A binder for this site on peptide deformylase from Verrucomicrobiota faces a surface rich in lysine and arginine, broken by an aspartate, a proline and a few aromatic and aliphatic side chains. The chemical problem is to bury some of that surface without stranding its charges away from water or a suitable partner.

The target sequence is: MILPIALYGNPVLRQAGAPVRRFDPNLRKFAEEMRETMVAHHGVGLAAQQVGKALLFAVVDITAAKAASTMVVGGMPVPVEEQMPLFLANPVLSLTKSKEIGNEGCLSFPGLRIDVPRSRRVSVRAQDLHGKPLVFEASGFLAVVIQHEVDHLYGRLFIDYLKPAQRKEIKEELIRIQKGLPAGTPD

The starting design, a 66-residue minibinder, is: MFDPEFVANHFFVILEEENDDSVFKLPESELYKLFLKHIKEQYPDLSKEQIDEVWELFKKQLKEYQ

Predicted starting complex, target first:
């Protein structure tokens, strides 16, 4: 099932998620609905808040992206594509000081792209769909996507990185998104 | 990892979302109360020194915005 995407202005996008406590068939059904919704919108990540649920749960699949990424499990590099789709329950990140600016989009902000500083590398501690530990390090585009999705799980949005002057520059577009209007719609 | 610029920007965005623009004209003491509420809710583990650093950054950003 393709779930509706919550757009900026929807209060759920500012809600911190509840922890995933039951790793049951309902969670796996929801996970598949999120994956299908992400793919239908040509996304590489989706957080539960973006489909109206304040839950510490996200999906990542960067298979279609042509951007350099690494993933390290137990000290060993693994093929990133073989790990996709990556489902993250209750994720906790450890970030590094080294940051790079990247251009990001978001399904909750149709038509908006922002330059965002992200850590080049992240250490991830999460649970998989069965509640088992999922522990790895990511770098490159995969690290960017994970940081973006985990921010959503705590009610943080990529616009939160903008200085006030930068936010002023996009204010009309944010208002159009809140009203559900297409990008560039005249008055 | 603590990013004081991000924390200051985050507070600015939340204020703007939850209020109209007149919130930025409040006396500094009233803005500080809203700031501490935001910090308590979103960043409960910040030290006093880190909170002070973020507050000075926010005041600088607000002055430039106005």
């Amino acid at each position: 099932m393709i779930l509706p995407i919550a757009l900026y202005g929807n209060p759920v996008l500012r809600q911190a998620g509840a922890p995933v406590r039951r790793f049951d068939p309902n969670l796996r059904k929801f996970a598949e609905e999120m994956r299908e919704t992400m793919v239908a919108h040509h996304g590489v990540g989706l957080a539960a808040q973006q489909v109206g649920k304040a839950l510490l749960f996200a999906v990542v699949d960067i298979t279609a992206a042509k951007a350099a990424s690494t993933m390290v499990v137990g000290g060993m590099p693994v093929p990133v594509e073989e790990q996709m789709p990556l489902f993250l329950a209750n994720p906790v990140l450890s970030l590094t000081k080294s940051k790079e600016i990247g251009n990001e989009g978001c399904l909750s902000f149709p038509g908006l792209r922002i330059d965002v500083p992200r850590s080049r590398r992240v250490s991830v501690r999460a649970q998989d769909l069965h509640g088992k530990p999922l522990v790895f390090e990511a770098s490159g585009f995969l690290a960017v996507v994970i940081q973006h999705e985990v921010d959503h799980l705590y009610g943080r949005l990529f616009i939160d990185y903008l200085k006030p002057a930068q936010r002023k520059e996009i204010k009309e577009e944010l208002i159009r998104i809140q009203k559900g209007l297409p990008a560039g719609t005249p008055d | 990892m603590f990013d004081p610029e991000f924390v200051a920007n985050h507070f600015f965005v939340i204020l703007e979302e939850e209020n109209d623009d007149s919130v930025f004209k409040l006396p500094e003491s009233e803005l500080y109360k809203l700031f501490l509420k935001h910090i308590k809710e979103q960043y409960p583990d910040l030290s006093k020194e880190q909170i002070d650093e973020v507050w000075e950054l926010f005041k600088k950003q607000l002055k430039e915005y106005q």

All structures here are computed rather than measured, as is every verdict on whether a substitution helps, harms or preserves binding. Substitutions are always in the binder, and each candidate is compared with the parent sequence, the best design up to that point.

## Candidate 1: position 10

His10→Tyr, in the first helix, is predicted to be unfavorable for binding. The histidine packs against the target's Arg156 and Asp160, whereas tyrosine only grazes them, and the binder's Asn9 loses contact with the target's Leu162. The larger ring seems to fit poorly in these surroundings, and the parent sequence stays.

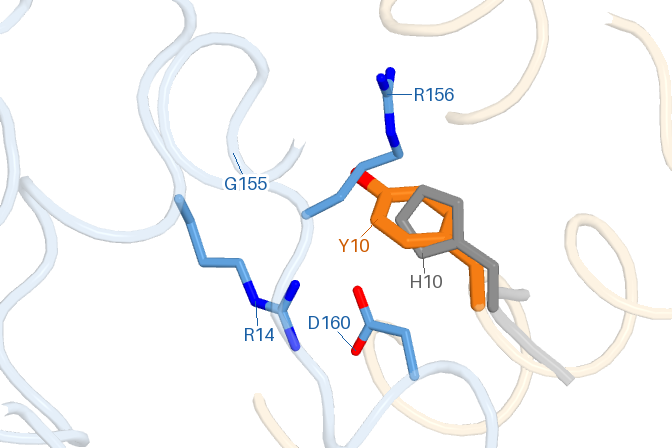
His10→Tyr beside the target's Arg14, Gly155, Arg156 and Asp160, with the old side chain gray, the new one orange and target residues blue. In every panel, a dashed line is a polar contact in that particular model; the text follows the consensus of the predictions, so the two can differ.

## Candidate 2: positions 14 and 16

In this binder, Ile14→Leu with Glu16→Val makes little difference to predicted binding and is not adopted. Leucine packs on the target's Arg14 as isoleucine does. Valine still touches the target's Arg167 but cannot keep glutamate's salt bridges to Arg167 and Lys171. Those ion pairs appear dispensable here, perhaps because water competes for them.

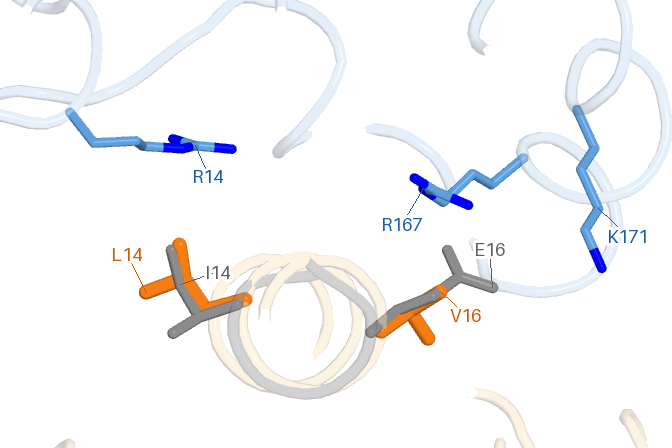
Ile14→Leu and Glu16→Val with the target's Arg14, Arg167 and Lys171.

## Candidate 3: positions 10 and 13

After His10→Tyr and Val13→Ala, computed affinity stands above that of the parent sequence, and both are carried forward. Alanine gives up valine's packing on the target's Arg167, but Tyr10 now rests properly on the target's Arg156 and Asp160. The binder's Glu17 gains a salt bridge to Arg167, and its Gln42 a hydrogen bond to the backbone of the target's Tyr154.

Only Ala13 distinguishes this candidate from the first. A smaller side chain one helical turn away plausibly gives the tyrosine room to settle.

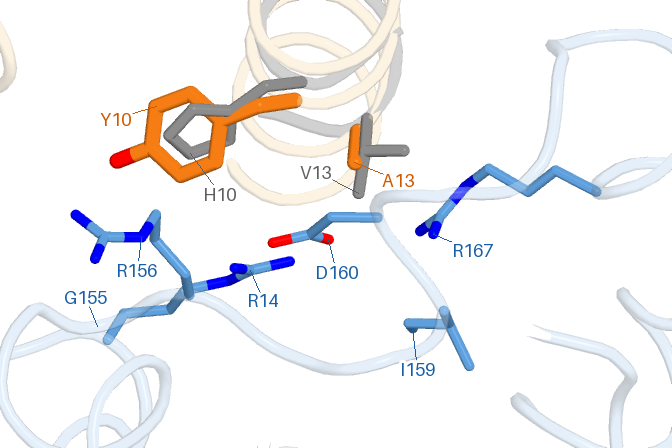
His10→Tyr and Val13→Ala near the target's Arg156, Asp160 and Arg167.

## Candidate 4: positions 10 and 12

Following Tyr10→Phe and Phe12→His, predicted affinity falls sharply, and neither is kept. The first removes a hydroxyl near the target's Arg156 and Asp160; the second shrinks the ring lying on its Pro164 and Arg167. The complex cannot be modelled reliably, so contacts offer no explanation.

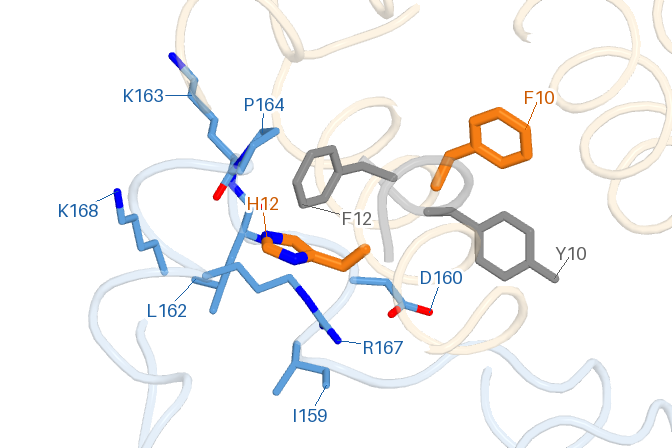
Tyr10→Phe and Phe12→His, laid onto the parent's pose near the target's Asp160, Pro164 and Arg167.

## Candidate 5: positions 12, 61 and 65

Together, Phe12→His, Gln61→Asn and Tyr65→Ala strengthen modelled binding, giving a new parent sequence. His12 keeps the target's Pro164 but releases Arg167. In the fourth helix, Asn61 packs on the target's Lys163 and Pro164, as glutamine does. Ala65 trades tyrosine's packing on the target's Lys168 for contact with Ala165 and a hydrogen bond from its own backbone to Lys168, while still touching Pro164.

All three side chains shrink, which may allow a closer approach to the proline, though none can be credited individually. The gain comes despite Tyr10 leaving the target's Arg156 and Gln42 losing its hydrogen bond.

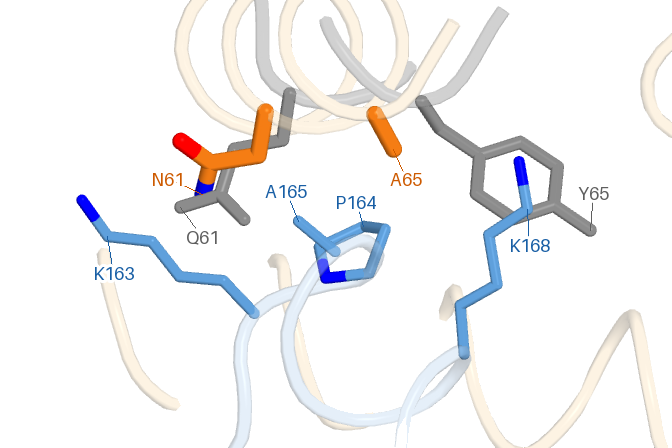
Gln61→Asn and Tyr65→Ala around the target's Lys163, Pro164, Ala165 and Lys168.

## Candidate 6: positions 10, 13 and 61

Should Tyr10→Glu, Ala13→Arg and Asn61→Thr be adopted, the target is expected to be held far more weakly, so the parent sequence stands. No dependable pose emerges. Glutamate would put negative charge beside the target's Asp160, and arginine would add bulk and positive charge near its Arg14 and Arg167. Either could be responsible, and threonine's part is unknown.

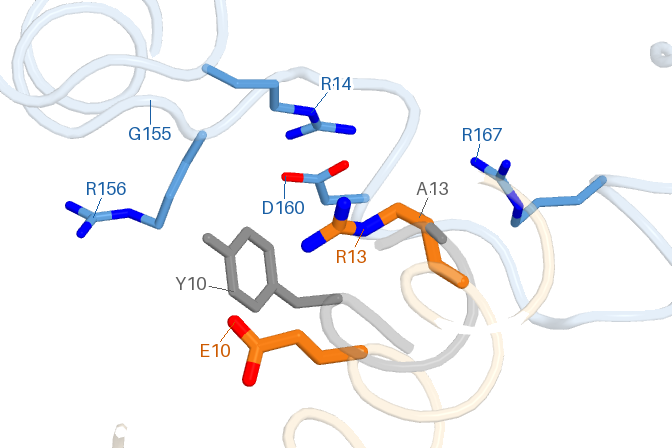
Tyr10→Glu and Ala13→Arg near the target's Arg14, Arg156, Asp160 and Arg167.

## Candidate 7: position 58

Phe58→Tyr is computed to be favorable for binding and joins the parent sequence. Phenylalanine makes no lasting target contact from this fourth-helix position, and tyrosine merely brushes the target's Pro164. More changes along the first helix, where Glu5 regains a salt bridge to the target's Lys163, Asn9 packs on Tyr161 and Ala13 on Asp160. The added hydroxyl may therefore act indirectly, adjusting how the helices sit.

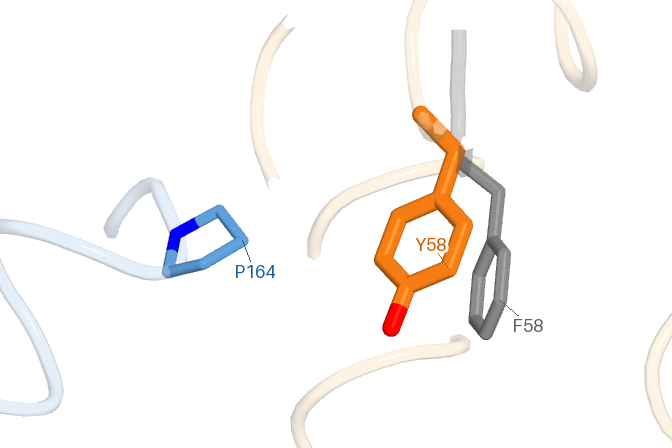
Phe58→Tyr beside the target's Pro164.

## Candidate 8: positions 9, 10 and 21

In this binder, Asn9→His, Tyr10→Phe and Asp21→Gly greatly reduce predicted binding and are discarded. His9 preserves asparagine's packing and its hydrogen bond to the backbone of the target's Tyr161. Phe10 touches the target's Asp160 and adds Arg156. Gly21 replaces a salt bridge to the target's Lys171 with a backbone hydrogen bond, and the binder's Glu5 loses its salt bridge.

Lost ion pairs, or glycine loosening the second helix, may contribute. Both candidates containing Phe10 fare very badly, but neither isolates it.

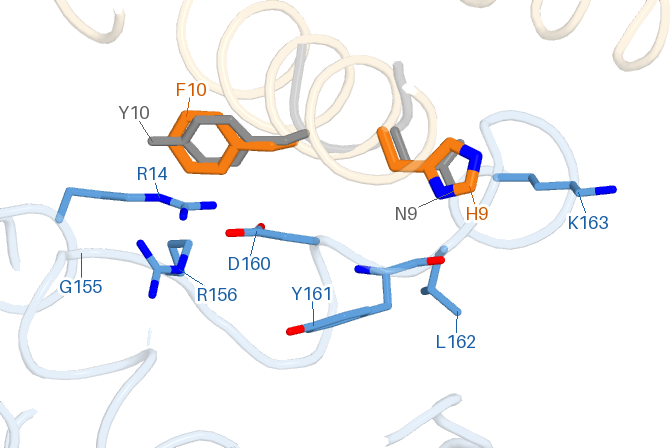
Asn9→His and Tyr10→Phe against the target's Arg156, Asp160, Tyr161, Leu162 and Lys163.

## Candidate 9: positions 5, 16 and 65

After Glu5→Gly, Glu16→Arg and Ala65→Val, modelled affinity stands far below that of the parent sequence, which is retained. There is no trustworthy pose to inspect. The substitutions remove acidic partners of the target's Lys163 and Arg167, introduce a positive charge there, and add a branched side chain beside its Pro164. Their shares cannot be separated.

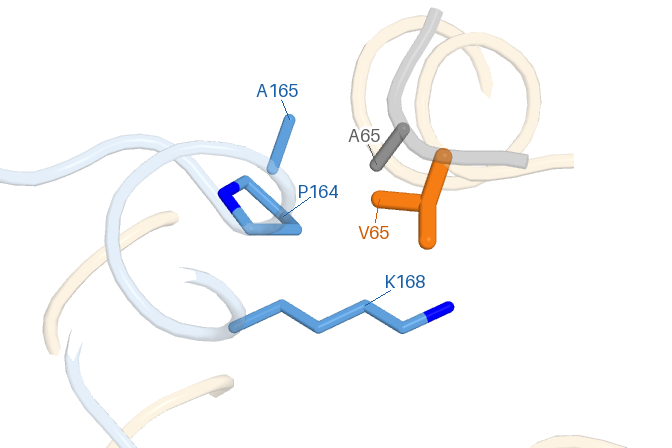
Ala65→Val near the target's Pro164, Ala165 and Lys168.

## Candidate 10: position 18

Following Glu18→Lys, predicted affinity is roughly maintained, and the parent sequence is unchanged. Although this position lies in the first helix, neither side chain steadily touches the target, which probably explains why reversing the charge matters so little.

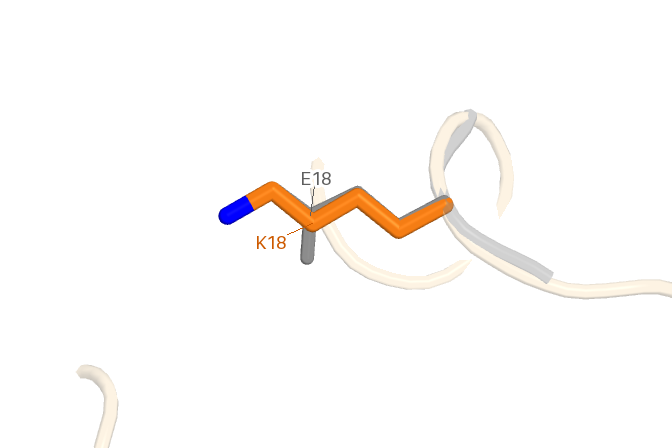
Glu18→Lys, with no target residue close enough to draw.

## Candidate 11: positions 5, 16 and 61

Glu5→Gln, Glu16→Arg and Asn61→Asp together weaken computed binding and are set aside. Gln5 touches the target's Lys163 without a salt bridge, while Asp61 keeps asparagine's packing. Arg16 brings positive charge close to the target's Arg167 and Lys171, and the binder's Glu17 loses its bridge to Arg167. Since neutral valine is tolerated at position 16 in candidate 2, repulsion is a plausible, though unisolated, cause.

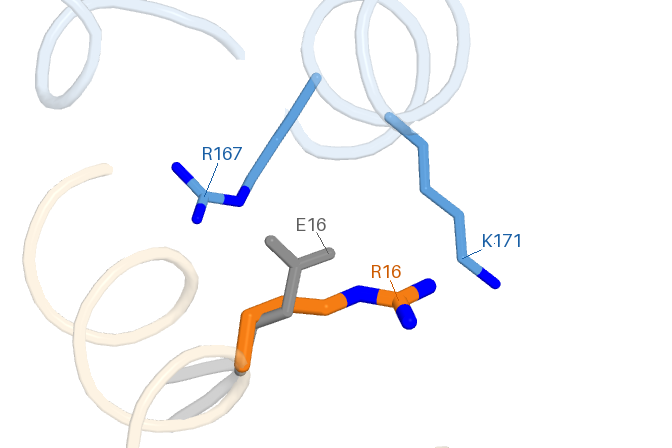
Glu16→Arg facing the target's Arg167 and Lys171.

## Candidate 12: position 41

Should Glu41→Lys be adopted, the target is predicted to be held about equally tightly, so the parent sequence remains. Neither residue makes a sustained target contact from this third-helix position, and both suit a helix surface.

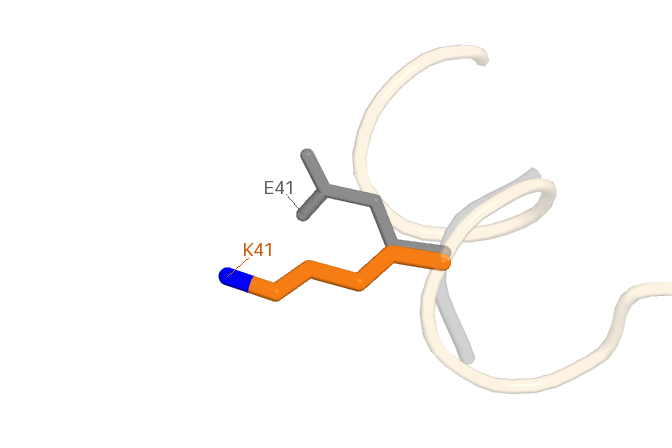
Glu41→Lys, with no target residue within drawing range.

## Candidate 13: positions 41 and 55

Glu41→Lys with Trp55→Phe is predicted to be unfavorable for binding and is dropped. Neither position engages the target. Because Lys41 alone is neutral, the loss points to Phe55. The smaller ring may support the binder's fold less well, but the interface contacts do not explain the result.

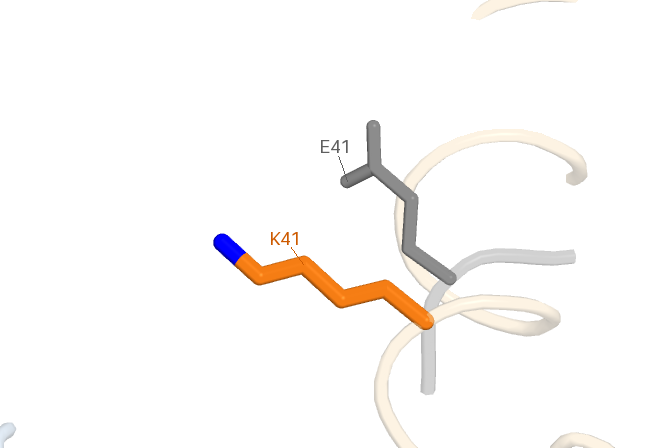
Glu41→Lys, shown without target residues because none lies nearby.

## Candidate 14: positions 16 and 17

In this binder, Glu16→Tyr and Glu17→Leu severely reduce expected binding and are not kept. No convincing pose is found. In the parent sequence, Glu16 pairs with the target's Arg167, while Glu17 hydrogen-bonds to its Tyr8 and forms salt bridges with Arg14 and Arg167. Leucine can do none of this. Given the earlier tolerance of Val16, losing Glu17 is a likely cause, although tyrosine's bulk could also matter.

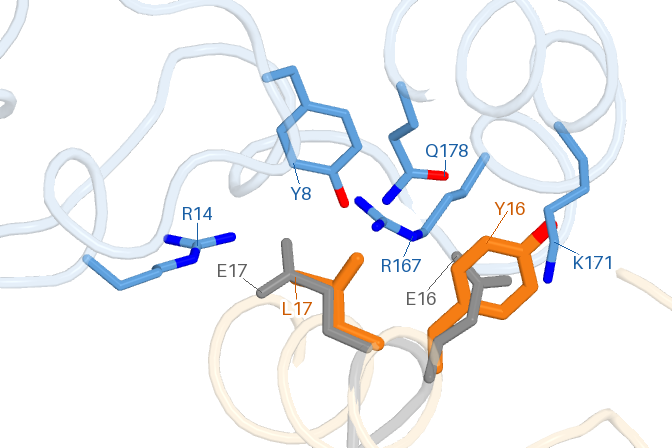
Glu16→Tyr and Glu17→Leu, laid onto the parent's pose near the target's Tyr8, Arg14, Arg167 and Lys171.

## Candidate 15: positions 1, 10 and 61

After Met1→Asp, Tyr10→His and Asn61→Glu, computed affinity stands about level with that of the parent sequence, which stays. Asp1 exchanges methionine's packing on the target's Thr96 and Lys97 for packing and a hydrogen bond at the backbone of Leu95. His10 touches the target's Arg156 and Asp160, with a main-chain hydrogen bond to the latter, and Glu61 keeps asparagine's contacts. Each may be tolerated, or gains and losses may cancel.

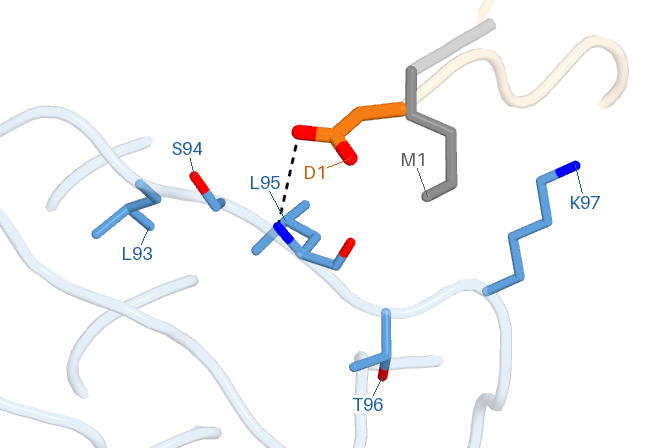
Met1→Asp beside the target's Leu95, Thr96 and Lys97.

## Candidate 16: position 12

Following His12→Tyr, predicted affinity decreases, and histidine is retained. Tyrosine keeps the target's Pro164 and also reaches Arg167, but the binder's Met1 loses the target's Thr96 and Ala13 loses Asp160. The larger ring may improve its own packing at the expense of the whole helix's fit.

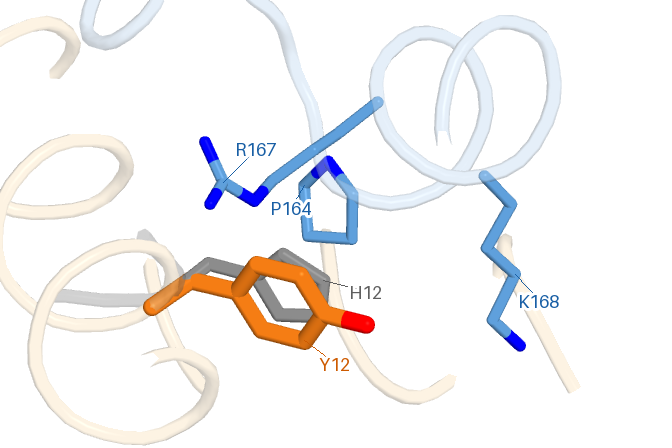
His12→Tyr near the target's Pro164, Arg167 and Lys168.

## Candidate 17: positions 19 and 42

Asn19→Tyr with Gln42→Asn leaves modelled binding essentially unchanged and is not carried forward. Neither the loop position 19 nor the third-helix position 42 holds a steady target contact, before or after substitution.

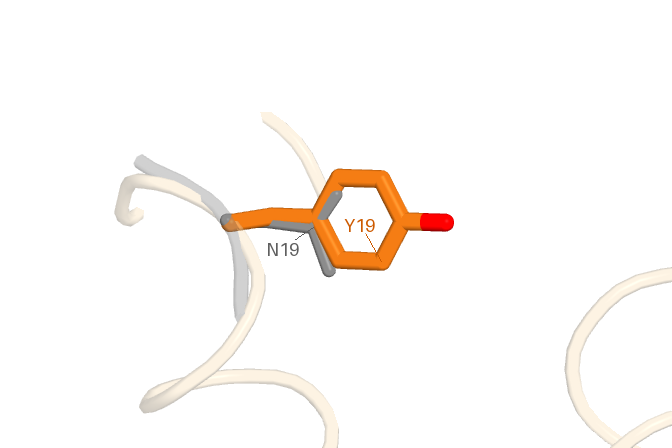
Asn19→Tyr, with no target residue near enough to show.

## Candidate 18: positions 26 and 41

Should Leu26→Phe and Glu41→Lys be adopted, the target is expected to be held about as tightly as before, and the parent sequence stands. The larger loop residue finds no lasting target contact, and neither does the lysine.

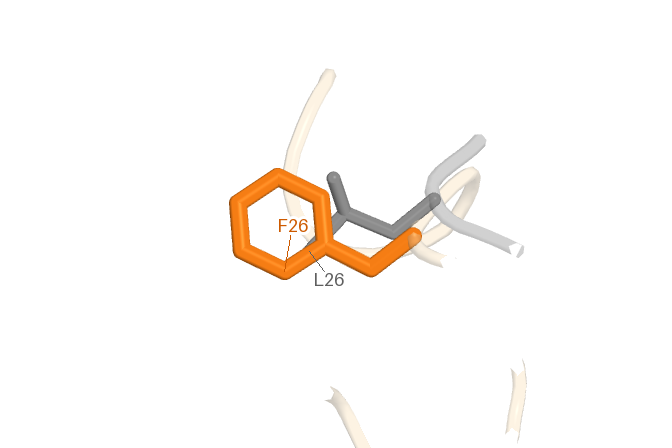
Leu26→Phe, with no target residue close enough to appear.

## What the target asks of a binder

The best design is candidate 7, carrying His10→Tyr, Phe12→His, Val13→Ala, Phe58→Tyr, Gln61→Asn and Tyr65→Ala. Its interface is modelled with confidence, and it is predicted to bind far better than the starting design.

Its sequence is: MFDPEFVANYFHAILEEENDDSVFKLPESELYKLFLKHIKEQYPDLSKEQIDEVWELYKKNLKEAQ

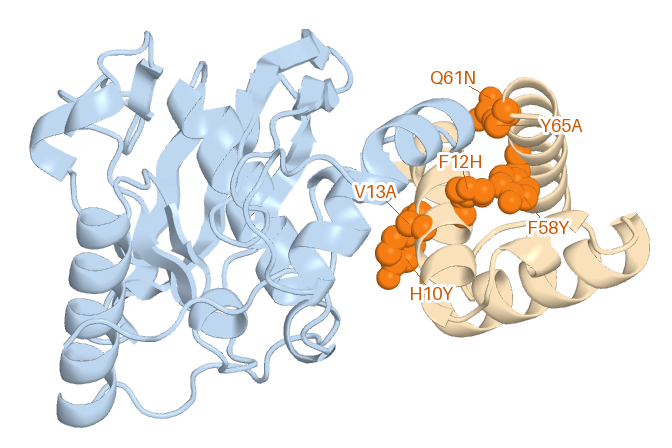
The final complex, with the target pale blue, the binder pale orange and side chains that differ from the start shown as orange spheres.

The predictions favor an interface carried mainly by the first helix, with acidic residues facing the target's positive charges: binder Asp3 to Lys99, Glu5 to Lys163, Glu16 and Glu17 to Arg167, and Asp21 to Lys171. Glu17, which also engages the target's Tyr8 and Arg14, looks harder to spare than Glu16. Between these charges, Phe6 covers the target's Arg156, Asp160 and Tyr161, and Asn9 hydrogen-bonds to the Tyr161 backbone. Position 10 suits a polar ring, either histidine or tyrosine paired with a small Ala13.

Around the target's Pro164, the predictions favor the compact set of His12, Asn61 and Ala65, with Tyr58 at the edge and Trp55 preserved away from the interface. They argue against tyrosine at position 12 and against Tyr10 beside Val13. Less certainly, since these appear only in combinations, they discourage arginine at 13 or 16, glutamate or phenylalanine at 10, and removing the acids at 16 and 17 together. The substitutions tried at 18, 19, 26, 41 and 42 make little predicted difference.